The target is arginyl-tRNA synthetase from Bacillota.

Target sequence: MDTKRTIAERIQTIVPELDQEQIVNLLEIPKNSDMGDLAFPAFSLARILRKAPQMIAADIAEKLDKTGFEKIEAVGPYINFFLDKKASLLMF

Starting minibinder: MKTAAEKLLEIIDELIEIAKEEGRGEKSAKLLKEYVEEYAEEIDNNPELLKSVIKDVRAFAKQQSSKEEIIKEKLKKVAKEFGAEDVVEELEKE

Folding the sequences together gives this model.
Amino acid sequence: MDTKRTIAERIQTIVPELDQEQIVNLLEIPKNSDMGDLAFPAFSLARILRKAPQMIAADIAEKLDKTGFEKIEAVGPYINFFLDKKASLLMF
Amino acid sequence: MKTAAEKLLEIIDELIEIAKEEGRGEKSAKLLKEYVEEYAEEIDNNPELLKSVIKDVRAFAKQQSSKEEIIKEKLKKVAKEFGAEDVVEELEKE
Repeated sequence: MDTKRTIAERIQTIVPELDQEQIVNLLEIPKNSDMGDLAFPAFSLARILRKAPQMIAADIAEKLDKTGFEKIEAVGPYINFFLDKKASLLMF
Repeated sequence: MKTAAEKLLEIIDELIEIAKEEGRGEKSAKLLKEYVEEYAEEIDNNPELLKSVIKDVRAFAKQQSSKEEIIKEKLKKVAKEFGAEDVVEELEKE
């Protein structure tokens, strides 16, 4: 399963104005893993949604389907995605 | 003589160059530049927007750049110069 496409599909459900390929191309790997495994820079949406980036990040993070992720959190203008590593460790 | 938006754009241009060198975050840095360019007049005339944009640039740098401490210090100078000094405490948070 392509984690980036899963995120893109879920974000597009909330923000239908976006193309899934745009979302995939905007996903970033933070320089430190304690900021998540992937991140979405919500300031990329400010022009389209006419909202402050931190409000966009908070709104999307609240609404996102979090199934399959350890957590999804908004930090400022970023939505940070933490992949579910506990499920792997607990499968024995 | 430079406005707050113009100084922020110079900082973002530095971040774009760092992103190219490090191979991380170039696309999002360019989108941040486009955001500041589009709202430059509002940034220069709305102190709350200026503070919000300073925090957005800081957050990008912290998330994607090895030079985030240098960028933080430049952002603090912009905040002090343009009457947004109360954001300086927020810039120091980790």

All structures and binding outcomes here are computed, not measured.

## Mutant 1: L32, E38, Q63

Does L32->I + E38->L + Q63->D improve, impair or maintain binding? It is predicted to impair it severely, so the starting design remains the template, our best design so far.

In the template, binder L32 rests on target F43 and binder E38 on target R47. Binder Q63 nestles among target P30, M35 and Y78 and hydrogen-bonds to N80. A shorter, charged aspartate plausibly suits that partly hydrophobic site poorly, but the mutant has no reliable bound structure to check.

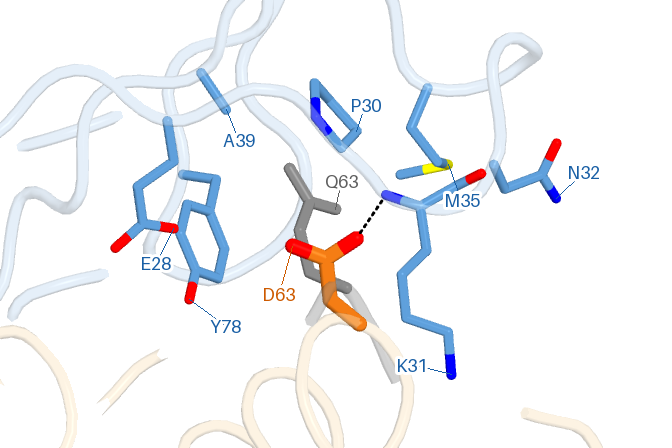
Q63->D near target P30, M35 and Y78, with the old side chain gray, the new one orange and target residues blue. The close-ups each come from a single predicted structure, whose polar contacts are dashed; the text goes by what most predictions agree on, which may be fewer bonds.

## Mutant 2: A61, Q63

How does A61->Y + Q63->W stack up against the template? It falls behind on predicted binding.

Binder W63 still touches target M35 and Y78 but gives up the hydrogen bonds to K31 and N80. Neighboring bonds to the target backbone also vanish, suggesting that the bulky ring crowds this stretch. Binder Y61 finds no lasting partner.

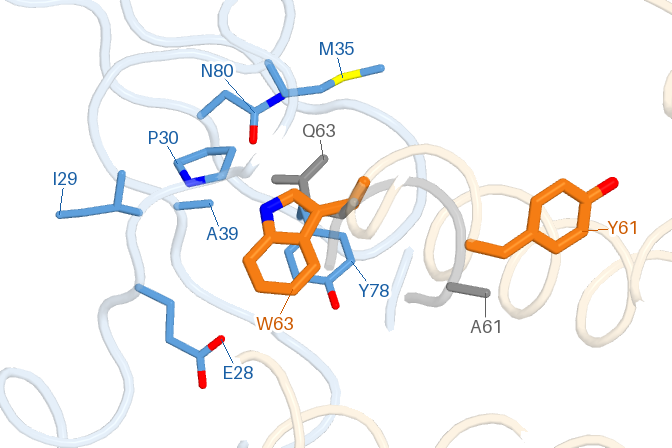
Q63->W + A61->Y, with target M35, Y78 and N80.

## Mutant 3: L31, A59, V88

Would L31->A + A59->G + V88->A make binding worse or better? Better, by prediction, and all three edits enter the template.

Binder A31 now sits against target F43, and binder F60 gains target Y78, while binder G59 only grazes target P77. Smaller side chains may let the helices settle more comfortably, although some contacts are lost. Binder position 88 makes no steady contact, and no edit can be credited alone.

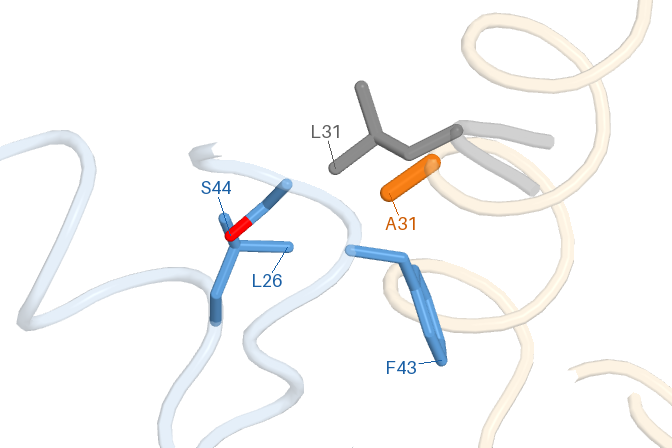
L31->A beside target L26, F43 and S44.

## Mutant 4: S28, F60

Does S28->N + F60->I make a better or a worse binder? A far worse one, as modelled.

The template's S28 hydrogen-bonds to target E28, and its F60 lies against target F43 and Y78. Asparagine needs more room than serine, and isoleucine lacks a flat aromatic face. Either could matter, but the mutant cannot be placed with confidence.

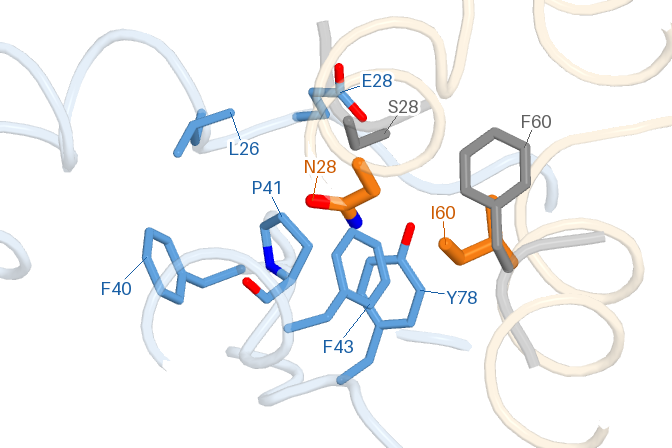
S28->N + F60->I laid onto the template's pose, near target E28, F43 and Y78.

## Mutant 5: Y35, K62

What effect does Y35->V + K62->F have on binding? The predicted effect is strongly unfavourable.

Binder Y35 spans target F43, A46 and P53, whereas valine hardly reaches the surface. Binder F62 keeps the backbone bond to target K31 and adds contact with M35, apparently too little to make up for the missing tyrosine.

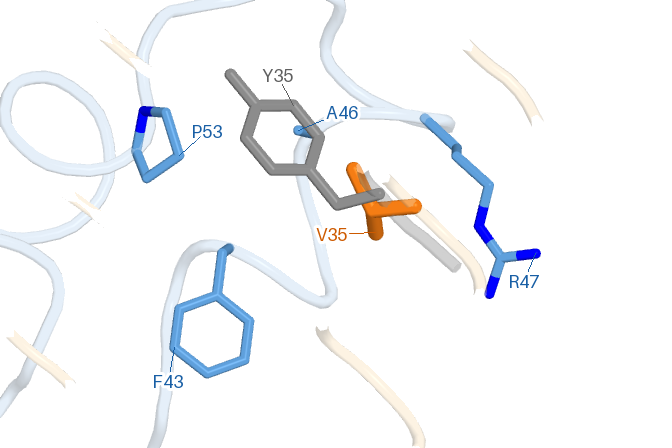
Y35->V among target F43, A46, R47 and P53.

## Mutant 6: K55, G59, Q63

Does binding drop with K55->Q + G59->R + Q63->G? Yes, predicted binding drops sharply.

Binder G63 retains the backbone bond to target K31, but has no side chain for M35, Y78 or N80. Binder R59 reaches target V75 and Y78, while binder Q55 has no steady partner. The backbone bond alone seems a poor substitute for glutamine's full fit.

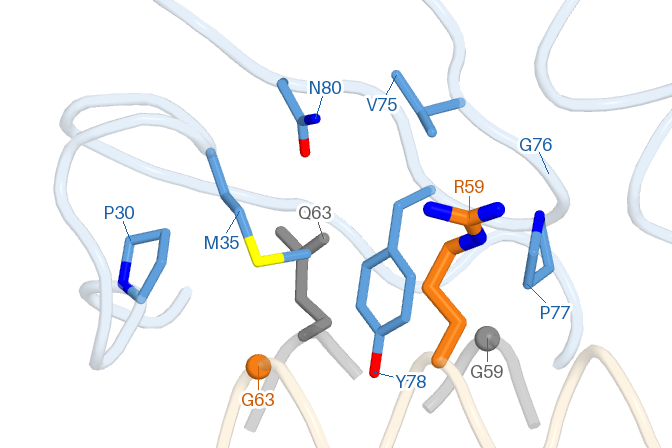
Q63->G + G59->R, with target M35, V75, Y78 and N80.

## Mutant 7: E26, A61, Q63

Will E26->L + A61->E + Q63->H improve, impair or maintain binding? It is expected to impair it.

Binder H63 keeps glutamine's partners, including target N80, and the other edited positions are peripheral. The backbone bonds from binder S28 to target E28 and binder K62 to target K31 disappear, but other contacts form, leaving no clear explanation.

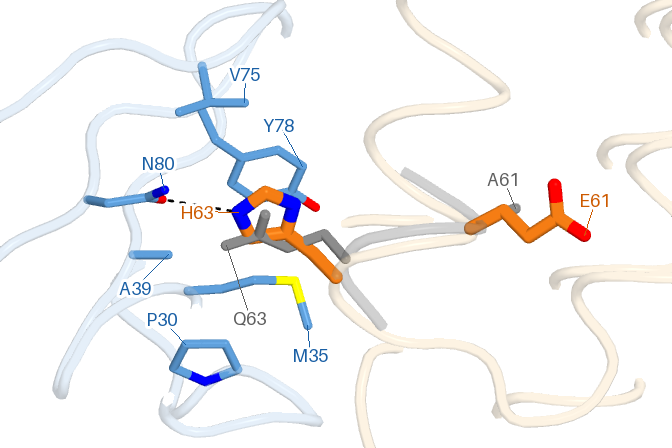
Q63->H + A61->E, with target P30, M35, Y78 and N80.

## Mutant 8: R24, A31

Where does R24->I + A31->V stand against the template? Far behind it in computed binding.

Binder I24 loses arginine's contact with target K31, and binder K62 and S65 lose their backbone bonds to that lysine. Binder V31 touches target F43 and S44, but its branched side chain may prop the helix out of position.

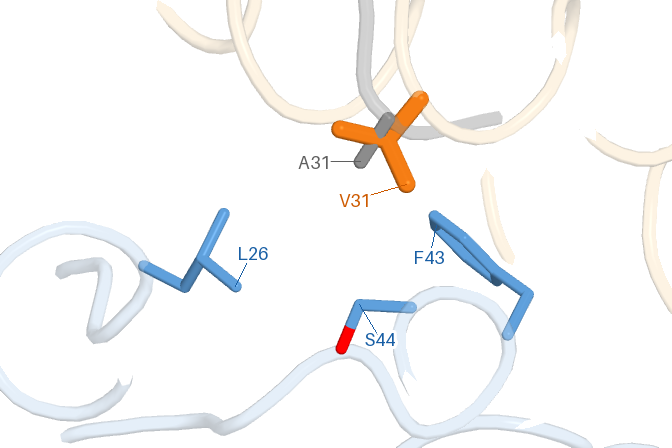
A31->V beside target L26, F43 and S44.

## Mutant 9: S28, D56, G59

Would S28->R + D56->L + G59->F leave binding better or worse? Much worse, the prediction says.

Binder R28 forms a salt bridge with target E28, and binder L56 and F59 both meet target P77. Yet the binder shifts, losing contacts with target K31 and the hydrogen bond to Q54. The larger side chains probably cannot fit the original arrangement.

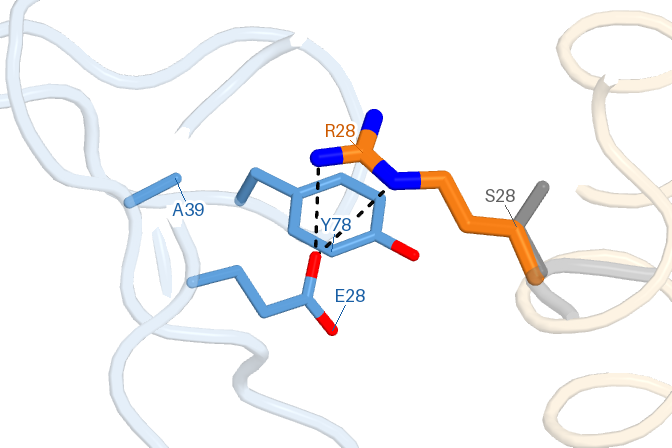
S28->R near target E28, A39 and Y78, with the template laid onto the new pose.

## Mutant 10: S28, Q63

Is the binder better or worse with S28->M + Q63->I? It is predicted to be far worse.

Both replacements pack broadly, but binder M28 forfeits the side-chain hydrogen bond to target E28, and binder I63 the one to target N80. Extra hydrophobic contact does not seem to repay the loss of these polar pairings.

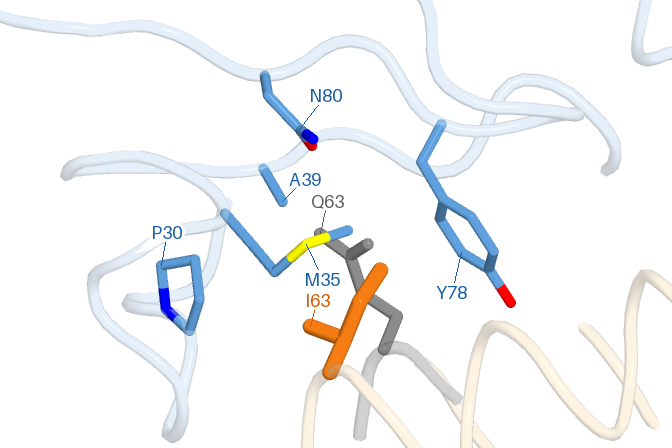
Q63->I among target P30, M35, Y78 and N80.

## Mutant 11: L32, G59

How does L32->Q + G59->L affect binding? Modelled binding suffers badly.

Binder Q32 puts a polar amide against target F43, while binder L59 adds bulk against target V75 and P77. Binder F60 loses target F43 and binder D56 loses target P53, as though their helix were being levered aside.

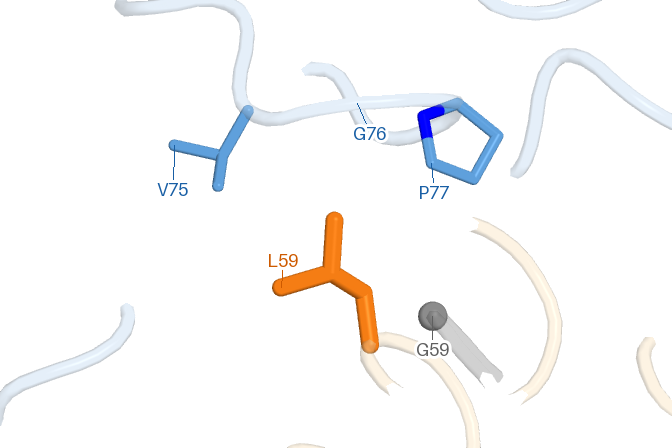
G59->L beside target V75, G76 and P77.

## Mutant 12: D56, A61

Does D56->E + A61->P lower binding? Yes, the predicted fall is steep.

The template's D56 touches target P53 and hydrogen-bonds to Q54, a fit that longer glutamate may upset. Proline also tends to break helices, and binder position 61 lies within one. Without a dependable bound structure, both explanations are conjecture.

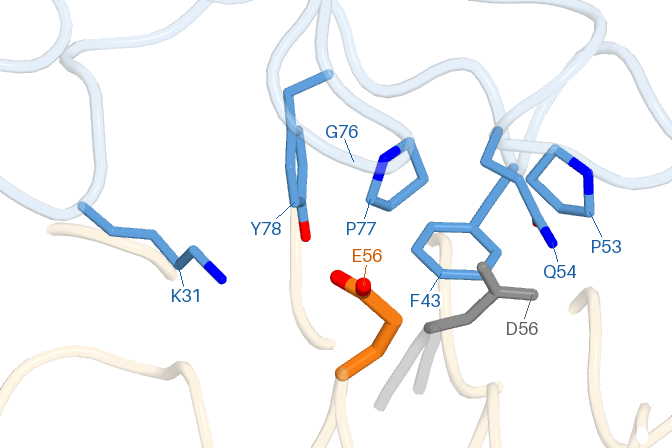
D56->E near target P53, Q54 and P77.

## Mutant 13: E38, Q64

Does E38->D + Q64->M improve, impair or maintain binding? It is predicted to improve it, and both edits join the template.

Binder D38 turns a simple contact with target R47 into a salt bridge. Binder M64 trades a hydrogen bond to target E28 for packing across E28, P30 and Y78, whose two rings should suit a flexible, nonpolar side chain. Either edit, or both, could be responsible.

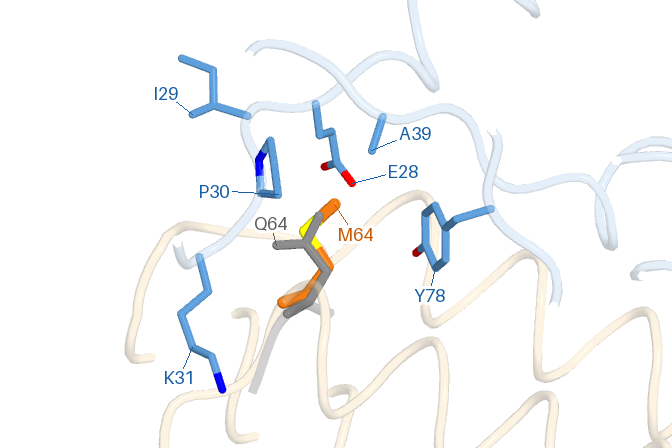
Q64->M among target E28, P30 and Y78.

## Mutant 14: E26, L32, E68

How does E26->D + L32->A + E68->Y compare with the template? It trails far behind in predicted binding.

Binder A32 still touches target F43, but binder F60 no longer does, and binder K62 and S65 lose their backbone bonds to target K31. Binder D26 and Y68 make no lasting contact. Leucine may be needed to support the hydrophobic cluster.

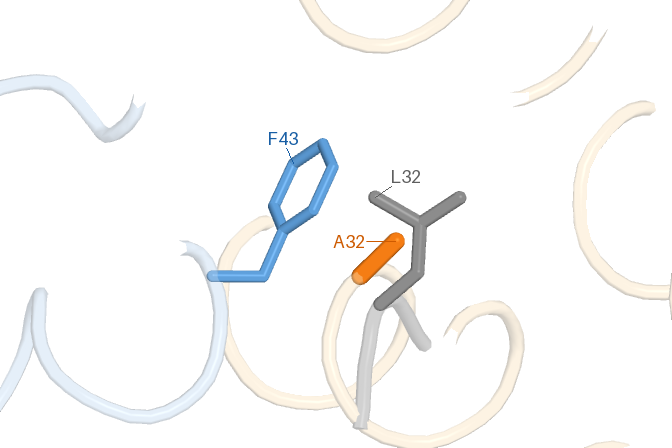
L32->A beside target F43.

## Mutant 15: L32, Y39

Would L32->A + Y39->E make binding worse or better? Worse, as computed.

Binder E39 loses tyrosine's light contact with target A46, R47 and R50. New polar contacts appear elsewhere, but binder F60 again parts from target F43, strengthening the suspicion that binder L32 holds that cluster together.

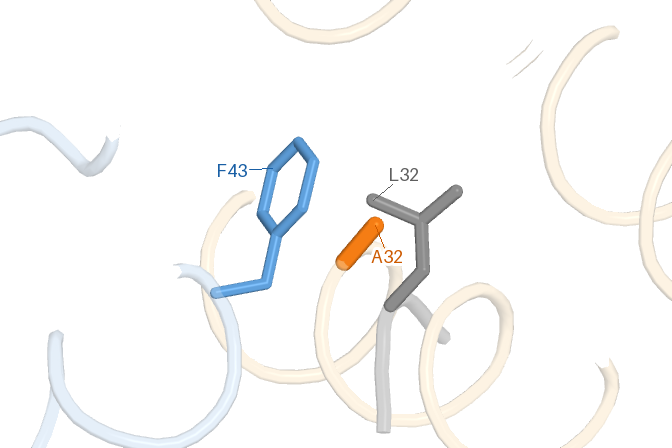
L32->A and the ring of target F43.

## Mutant 16: S28, S65

Does S28->V + S65->Q give a better or a worse binder? A much worse one, by prediction.

Valine cannot reproduce the side-chain hydrogen bond from binder S28 to target E28. Binder S65 holds target K31 through its backbone, which glutamine could also do in principle. No trustworthy bound structure emerges, so the cause stays uncertain.

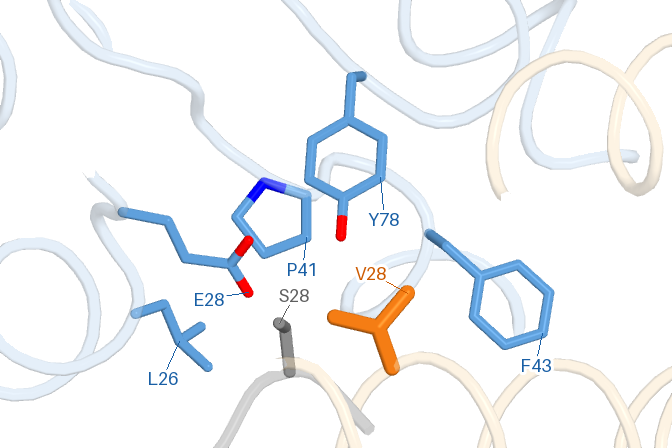
S28->V near target E28, P41, F43 and Y78.

## Mutant 17: R58, F60

What does R58->F + F60->Y do to binding? The predicted effect is favourable, and the template takes both edits.

Binder Y60 preserves the aromatic packing with target F43 and Y78, while binder position 58 has no steady target partner before or after. Elsewhere, binder Y39 gains a hydrogen bond to the backbone of target A46. The benefit may be indirect, as the edited residues' own contacts don't explain it.

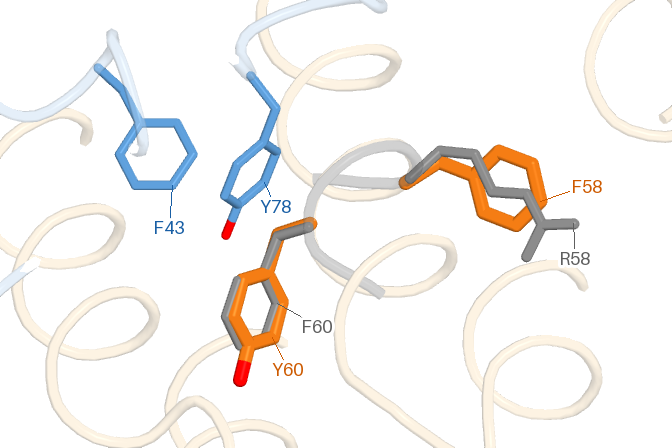
F60->Y + R58->F, with target F43 and Y78.

## Mutant 18: R24, Y60

Does binding fall with R24->N + Y60->R? Yes, modelled binding falls a long way.

Binder R60 gains a salt bridge to target E28 but abandons F43. Binder N24 exchanges contact with target K31 for a hydrogen bond to the I29 backbone. The new polar contacts apparently cannot replace the lost packing.

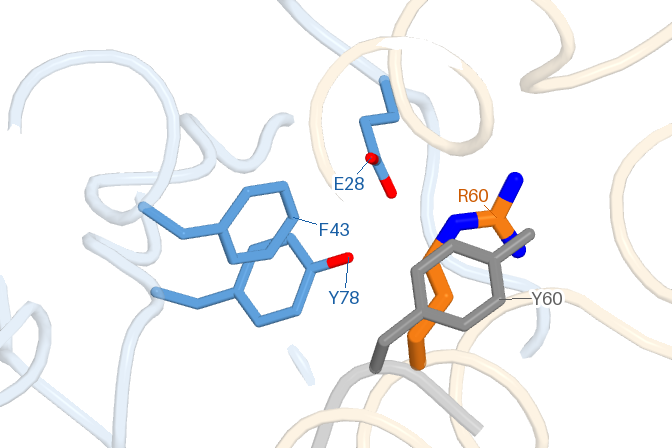
Y60->R near target E28, F43 and Y78.

## Mutant 19: R24, K27

Will R24->G + K27->V improve, impair or maintain binding? It is expected to impair it, so the template stands.

Binder G24 has no side chain to lay against target K31, and binder V27 touches target L26 instead of N25. Binder M64 also loses target P30 and Y78, hinting that this edge of the interface loosens.

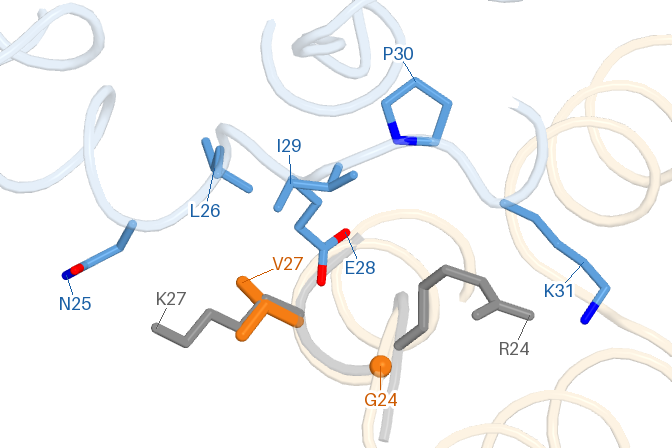
K27->V + R24->G, with target N25, L26 and K31.

## What this target wants

The best design carries L31->A + E38->D + R58->F + A59->G + F60->Y + Q64->M + V88->A. Its interface is confidently modelled, and it is predicted to bind far better than the start.

Final sequence: MKTAAEKLLEIIDELIEIAKEEGRGEKSAKALKEYVEDYAEEIDNNPELLKSVIKDVFGYAKQMSSKEEIIKEKLKKVAKEFGAEDVAEELEKE

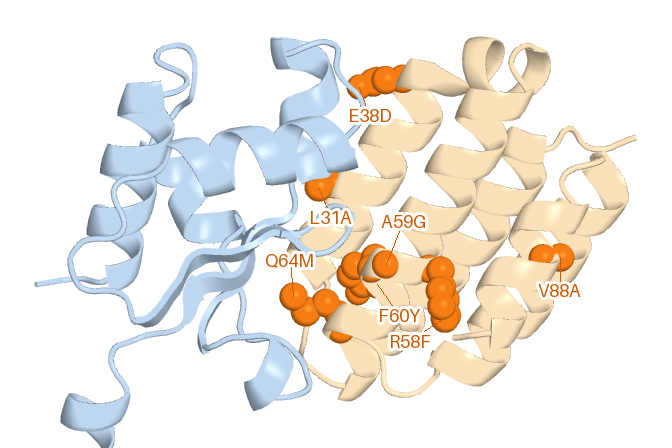
The final complex, with the target pale blue, the binder pale orange and side chains that differ from the start as orange spheres.

The predictions favor a hydrophobic cluster around target F43, built from binder L32, Y35 and an aromatic ring at 60 that also reaches target Y78. They favor small residues at binder 31 and 59, serine at binder 28 to hydrogen-bond with target E28, and glutamine at binder 63 to pack against target M35 and Y78 while bonding to N80.

Around that center, the favored design pairs binder D38 with target R47, lays binder M64 across target P30 and Y78, and holds target K31 with binder R24, E68 and the backbones of K62 and S65.

Because every mutant combines edits, these preferences are inferences. They argue against adding bulk at binder 28, 31 or 59, trimming the cluster around target F43, replacing binder R24 or Q63, or putting proline in an interface helix. Even a new salt bridge is not expected to help when it displaces established packing.